The site on this Bacillaceae alanine acetyltransferase posed a mixed chemical problem. Its helices carried arginines, lysines and glutamates, while a glycine-rich loop offered backbone groups and a leucine. A binder covering such a surface has to compensate the polar groups for the water it displaces.

Target sequence: MFTHRIDSATYMKLLEPQDSDKLYQLIDSSREHLRQWLPWVDQNTTVEHSRQFIQHTLDQFASNNGFTAGIWYQGALAGVIGFHKIDWSNRSTSLGYWLGEEYTGLGLMQKAVSKSLDYAFLELRLNRVEIRSAIGNVRSRRIPEKLNFTHEGTIRQAEKLVYGYVNHNVYGMLLEEWEAKENSKTNDDETNG

Starting antibody Fv, heavy and light variable domains: VH: QVQLQESGPGLVKPSETLSLTCTVSGGSISNYYWSWVRQPPGKGLEWIGYIFNTGDPVYNPSLKSRLTISVDMSKSQFSLTLSSATAADTAVYYCARLDEENEIDYFAYWGQGTLVTVSS VL: DIVMTQSPLSLPVTPGEPASISCRSSQSLEKGEIYKFLAWYLQKPGQSPQLLIYLGSNRASGVPDRFSGSGSGTDFTLKISRVEAEDVGVYYCMQSFQEPFTFGQGTRLEIK

All structures and binding outcomes here came from computation, and none was measured. Numbering is sequential along each chain and follows no antibody scheme. Binder residues are marked heavy or light, and unmarked residues belong to the target. Each variant was made from the best design so far, called the parent.

## Variant 1: heavy 105

Swapping heavy aspartate 105 to glutamine was expected to leave the variant far behind the parent. The aspartate, in CDR-H3, had formed salt bridges with Arg139 and Arg142. With glutamine, the binder could not be placed reliably. An amide can hydrogen-bond but carries no charge, which suggested that these arginines needed an acidic partner.

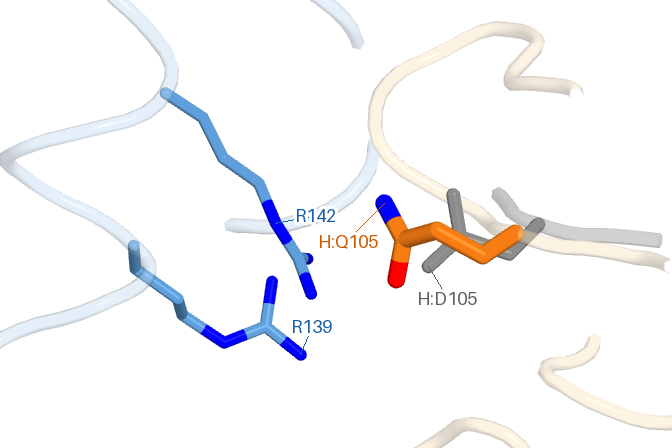
Heavy aspartate 105 to glutamine, with the old side chain gray, the new one orange, and target Arg139 and Arg142 blue. Each close-up shows one of several predicted models, with close polar atoms joined by dashes; the discussion ignores those that don't recur across predictions.

## Variant 2: heavy 56 and 98, light 31

Our model estimated that swapping heavy aspartate 56 to tryptophan, heavy leucine 98 to glutamine and light lysine 31 to leucine left binding about unchanged. Heavy 56, in CDR-H2, traded a backbone hydrogen bond to Arg141 for packing against His151, and heavy 98 still only grazed Arg142. Light 31, in CDR-L1, gave up hydrogen bonds to Glu101 and Thr104 and lay against His33 and Thr104. The binder shifted, with gains and losses elsewhere that may have cancelled out. The parent was kept.

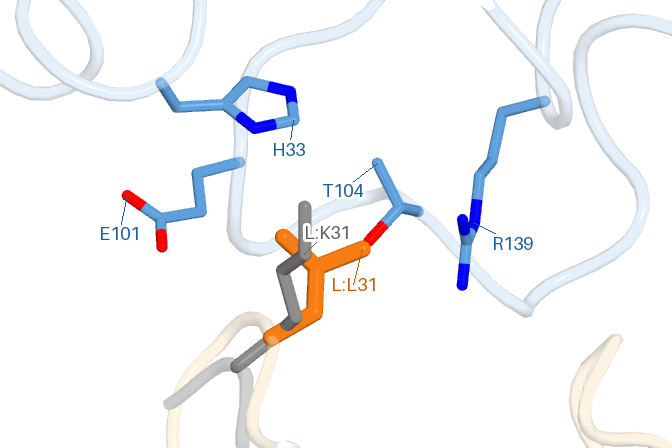
Light lysine 31 to leucine near target His33, Glu101 and Thr104, with the old binder laid onto the new pose.

## Variant 3: heavy 102 and 103, light 96

Computation placed the swaps of heavy asparagine 102 to glycine, heavy glutamate 103 to aspartate and light serine 96 to glutamine about level with the parent. In CDR-H3, heavy Gly102 hydrogen-bonded to Lys146 through its backbone. Heavy Asp103 formed a salt bridge with that lysine and bonded to the backbone of Gly107 instead of Gly105. Light 96 lost a faint contact with Arg139, while heavy Glu100 gained a bridge to Arg142. The extra ion pairs brought no predicted benefit, and the parent stayed.

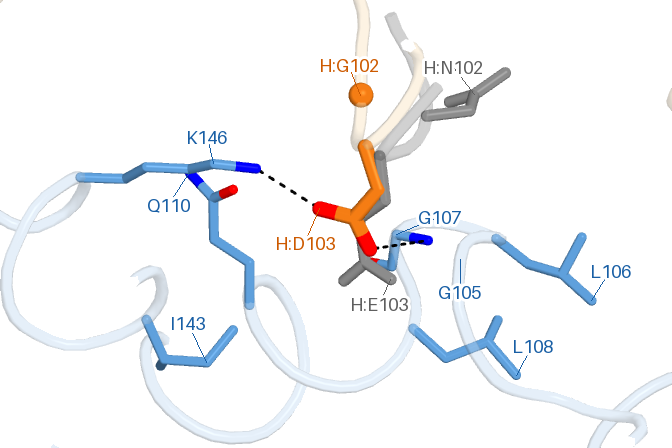
Heavy glutamate 103 to aspartate and heavy asparagine 102 to glycine, beside target Gly105, Gly107 and Lys146.

## Variant 4: heavy 50

With heavy tyrosine 50 swapped to isoleucine, engagement was predicted to be severely impaired. This CDR-H2 tyrosine had hydrogen-bonded to Arg142, and no dependable complex emerged without it. Isoleucine lacks both the hydroxyl and the aromatic ring, so either loss could have mattered. The swap was dropped.

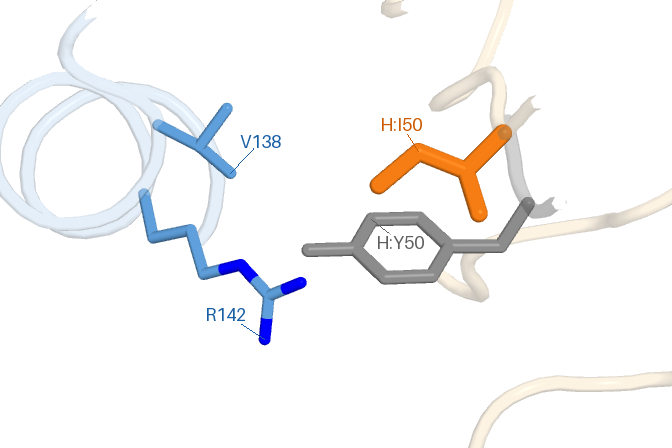
Heavy tyrosine 50 to isoleucine, near target Val138 and Arg142.

## Variant 5: heavy 100, light 35

Carrying heavy glutamate 100 to aspartate and light tyrosine 35 to histidine, the binder was predicted to bind better than the parent. The shorter CDR-H3 acid stopped packing against Lys146 but kept their salt bridge. In CDR-L1, the histidine rested against Leu106, where the tyrosine had made no lasting contact. Light Lys31 also gained a hydrogen bond to the Thr104 backbone. Neither swap could be credited alone, and both entered the new parent.

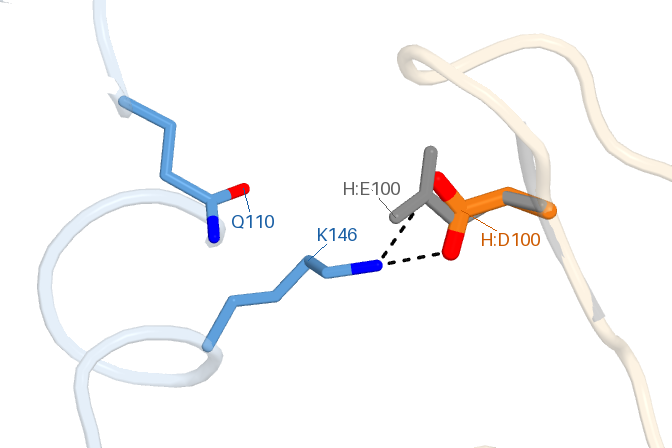
Heavy glutamate 100 to aspartate, with target Gln110 and Lys146.

## Variant 6: light 32

Swapping light glycine 32 to leucine was expected to put the variant ahead of the parent. The CDR-L1 glycine had only brushed Glu102, whereas leucine packed against Glu102, Tyr103 and Leu106. The gain probably came from burying nonpolar surface that glycine, lacking a side chain, could not cover. This variant became the parent.

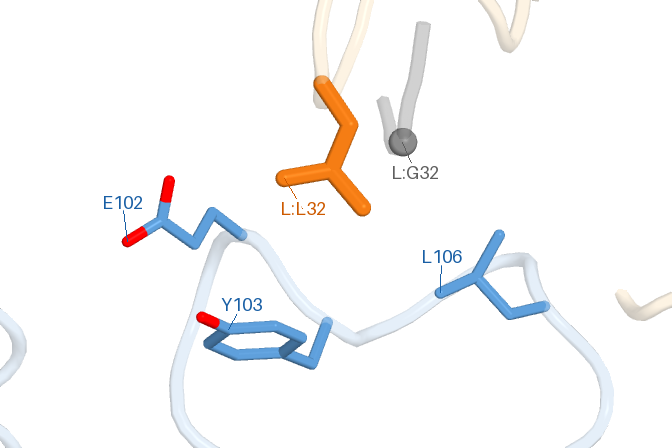
Light glycine 32 to leucine, with target Glu102, Tyr103 and Leu106.

## Variant 7: heavy 50, 52 and 102

Our model estimated that heavy tyrosine 50 to valine, heavy phenylalanine 52 to leucine and heavy asparagine 102 to arginine together greatly diminished binding. The old residues had contacted Arg142, Glu145 and Leu106, respectively, and the variant had no trustworthy placement. Losing heavy Tyr50 might have been enough, as in variant 4, though the other swaps could have contributed. None was kept.

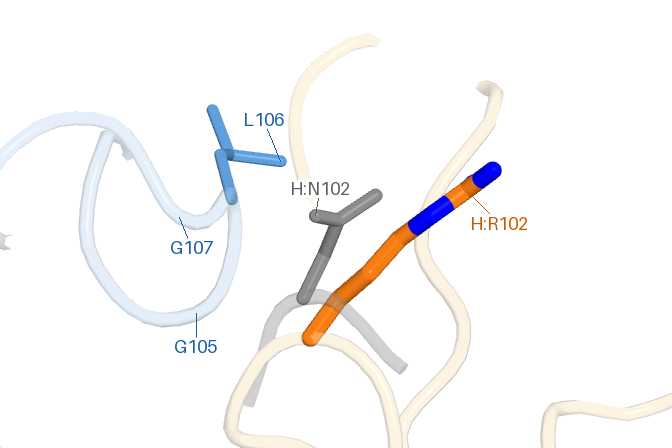
Heavy asparagine 102 to arginine, beside target Gly105, Leu106 and Gly107.

## Variant 8: heavy 33 and 103, light 99

Computation placed heavy tyrosine 33 to tryptophan, heavy glutamate 103 to arginine and light glutamate 99 to proline, taken together, far below the parent. Heavy Tyr33, in CDR-H1, had lain against Arg142, Glu145 and Lys146 and hydrogen-bonded to Glu145. Heavy Glu103 had bonded to the Gly105 backbone, and light Glu99 had paired with Arg139. The new contacts could not be modelled with confidence. Replacing two acids, one with a base, plausibly suited the basic helix poorly, but no single cause was isolated. The parent stood.

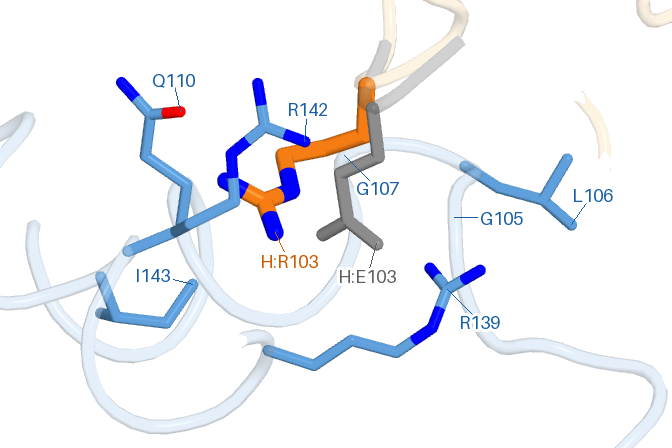
Heavy glutamate 103 to arginine, near target Gly105, Arg139 and Arg142.

## Variant 9: heavy 55, light 37

Once the binder took on heavy glycine 55 to asparagine and light phenylalanine 37 to tyrosine, its predicted engagement was impaired. The CDR-H2 glycine had made no consistent contact, while asparagine hydrogen-bonded to Glu145 and met His151. Light 37, in CDR-L1, went from packing against Gly105 to bonding with its backbone. These contacts did not explain the decline, although new hydrogen bonds do not always repay the loss of water. Both swaps were discarded.

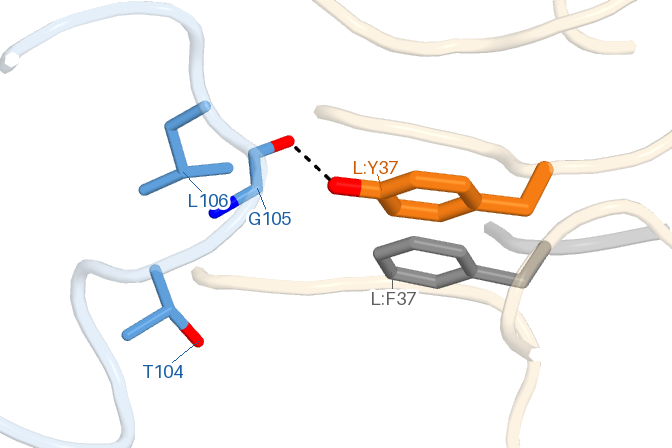
Light phenylalanine 37 to tyrosine, with target Thr104, Gly105 and Leu106.

## Variant 10: heavy 98 and 104

Swapping heavy leucine 98 to phenylalanine and heavy isoleucine 104 to proline was expected to set the binder far behind the parent. Heavy 98 still just skimmed Arg142, and heavy 104 lost a marginal contact with Gly105. Heavy Glu103 lost its bond to Gly105, while light Glu99 gained a bridge to Arg142. Such modest changes hardly accounted for the drop, so the ring or the proline may have strained CDR-H3. The parent was retained.

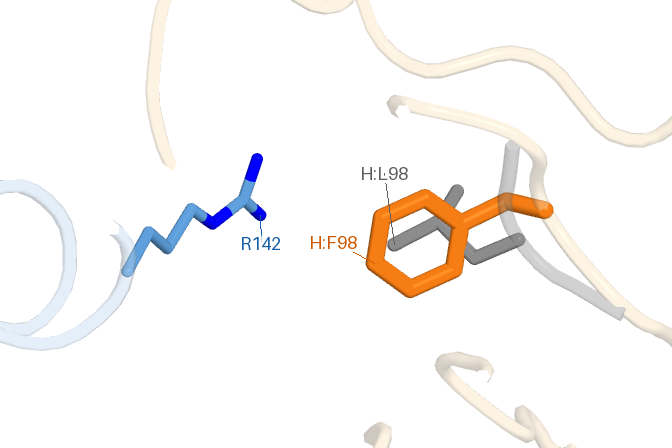
Heavy leucine 98 to phenylalanine, beside target Arg142.

## Variant 11: heavy 50 and 105, light 32

Our model estimated that heavy tyrosine 50 to tryptophan, heavy aspartate 105 to alanine and light leucine 32 to lysine sharply diminished binding. Tryptophan leaned on Val138 instead of bonding to Arg142. Alanine made neither of the aspartate's salt bridges, and light Glu99 also lost Arg139. Lysine kept Glu102 and Tyr103 but lost Leu106. Both charge pairing and nonpolar packing seemed to suffer, and the variant was set aside.

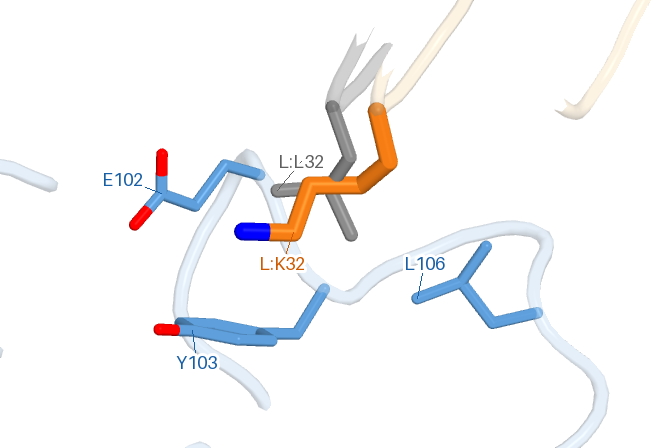
Light leucine 32 to lysine, with target Glu102, Tyr103 and Leu106.

## Variant 12: heavy 100 and 103, light 101

Carrying heavy aspartate 100 to asparagine, heavy glutamate 103 to aspartate and light phenylalanine 101 to glycine, the binder was predicted to bind worse than the parent. Heavy 100 exchanged its Lys146 salt bridge for a hydrogen bond, while heavy Asp103 paired with that lysine and made a backbone hydrogen bond to Arg139. That arginine lost a slight contact with light 101 and its bridges to heavy Asp105 and light Glu99. Leaving its charge unpaired may have been the cost. The parent remained.

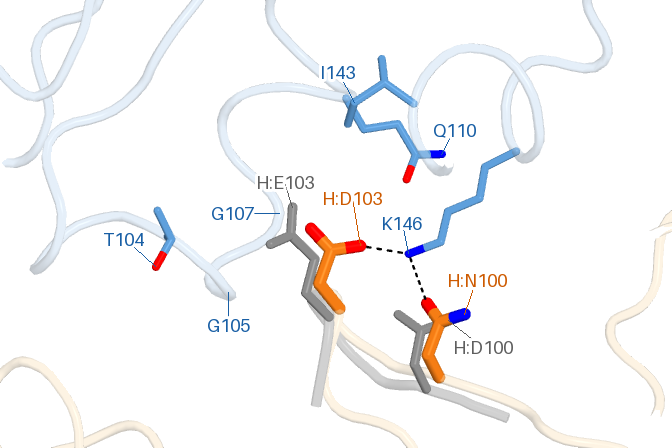
Heavy glutamate 103 to aspartate and heavy aspartate 100 to asparagine, near target Gly105, Gly107 and Lys146.

## Variant 13: light 34, 97 and 99

Computation placed the combination of light isoleucine 34 to glutamate, light phenylalanine 97 to leucine and light glutamate 99 to leucine above the parent. Light 34 and 97 had lacked stable contacts. Now the first grazed Tyr73 and Gln74, and the second, in CDR-L3, bonded to Arg139 through its backbone. Light 99 lost its Arg139 bridge, while heavy Asp100 gained one to Arg142. Heavy Tyr33 stopped packing against Arg142, and heavy Tyr50 and heavy Glu103 lost their hydrogen bonds. This mixed exchange gave no clear cause for the gain. All three swaps entered the new parent.

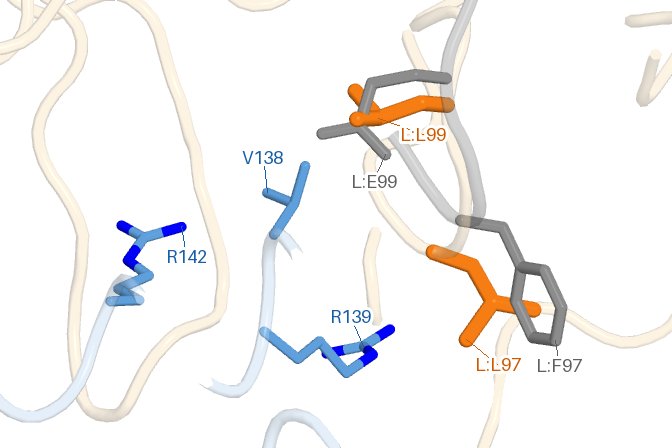
Light glutamate 99 to leucine and light phenylalanine 97 to leucine, with target Val138, Arg139 and Arg142.

## Variant 14: light 32

With light leucine 32 swapped to tyrosine, engagement was predicted to be impaired. Both side chains lay against Tyr73, Tyr103 and Leu106. However, heavy Asn102 lost its backbone bond with Gly107, and light Phe37 lost Leu106. The larger ring perhaps disturbed the surrounding fit, and leucine was kept.

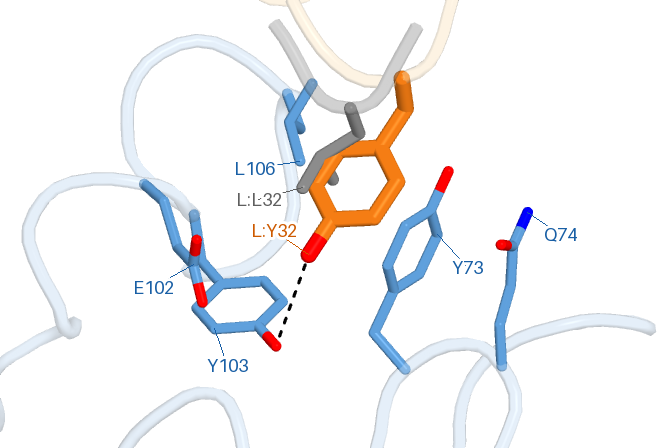
Light leucine 32 to tyrosine, with target Tyr73, Tyr103 and Leu106.

## What the predictions favored

Variant 13, which also carried the swaps of variants 5 and 6, was best overall. Its interface was modelled confidently, and its predicted binding was far better than that of the starting design.

Final sequence: VH: QVQLQESGPGLVKPSETLSLTCTVSGGSISNYYWSWVRQPPGKGLEWIGYIFNTGDPVYNPSLKSRLTISVDMSKSQFSLTLSSATAADTAVYYCARLDDENEIDYFAYWGQGTLVTVSS VL: DIVMTQSPLSLPVTPGEPASISCRSSQSLEKLEEHKFLAWYLQKPGQSPQLLIYLGSNRASGVPDRFSGSGSGTDFTLKISRVEAEDVGVYYCMQSLQLPFTFGQGTRLEIK

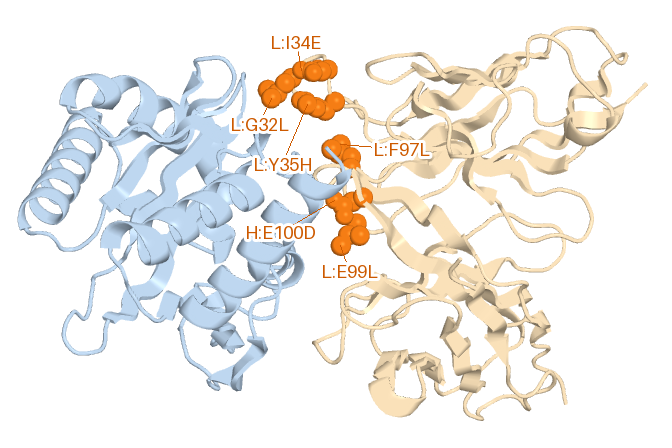
The whole final complex, with the target pale blue, the binder pale orange and side chains changed from the start as orange spheres.

The predictions favored an acidic CDR-H3 facing the basic helix. In the final model, heavy Asp100 paired with Arg142 and Lys146, heavy Glu103 with Arg139, and heavy Asp105 with Arg142. Aromatic heavy Tyr33 and heavy Phe52 covered Glu145, though neither was varied alone. Tyrosine was preferred at heavy 50, probably for more than its hydrogen bond, which the best design lacked.

On the light chain, the predictions favored a medium-sized nonpolar side chain at position 32, with leucine ahead of both glycine and tyrosine. Light His35 and light Phe37 joined it around Leu106, while light Lys31 hydrogen-bonded to Glu101 and Thr104. An acid at light 99 was dispensable when Arg139 had other partners.

The predictions argued against neutralizing heavy Asp105, replacing heavy Tyr50, or combining added bulk with a proline in CDR-H3. They also gave no reason to expect stronger binding simply from adding polar contacts.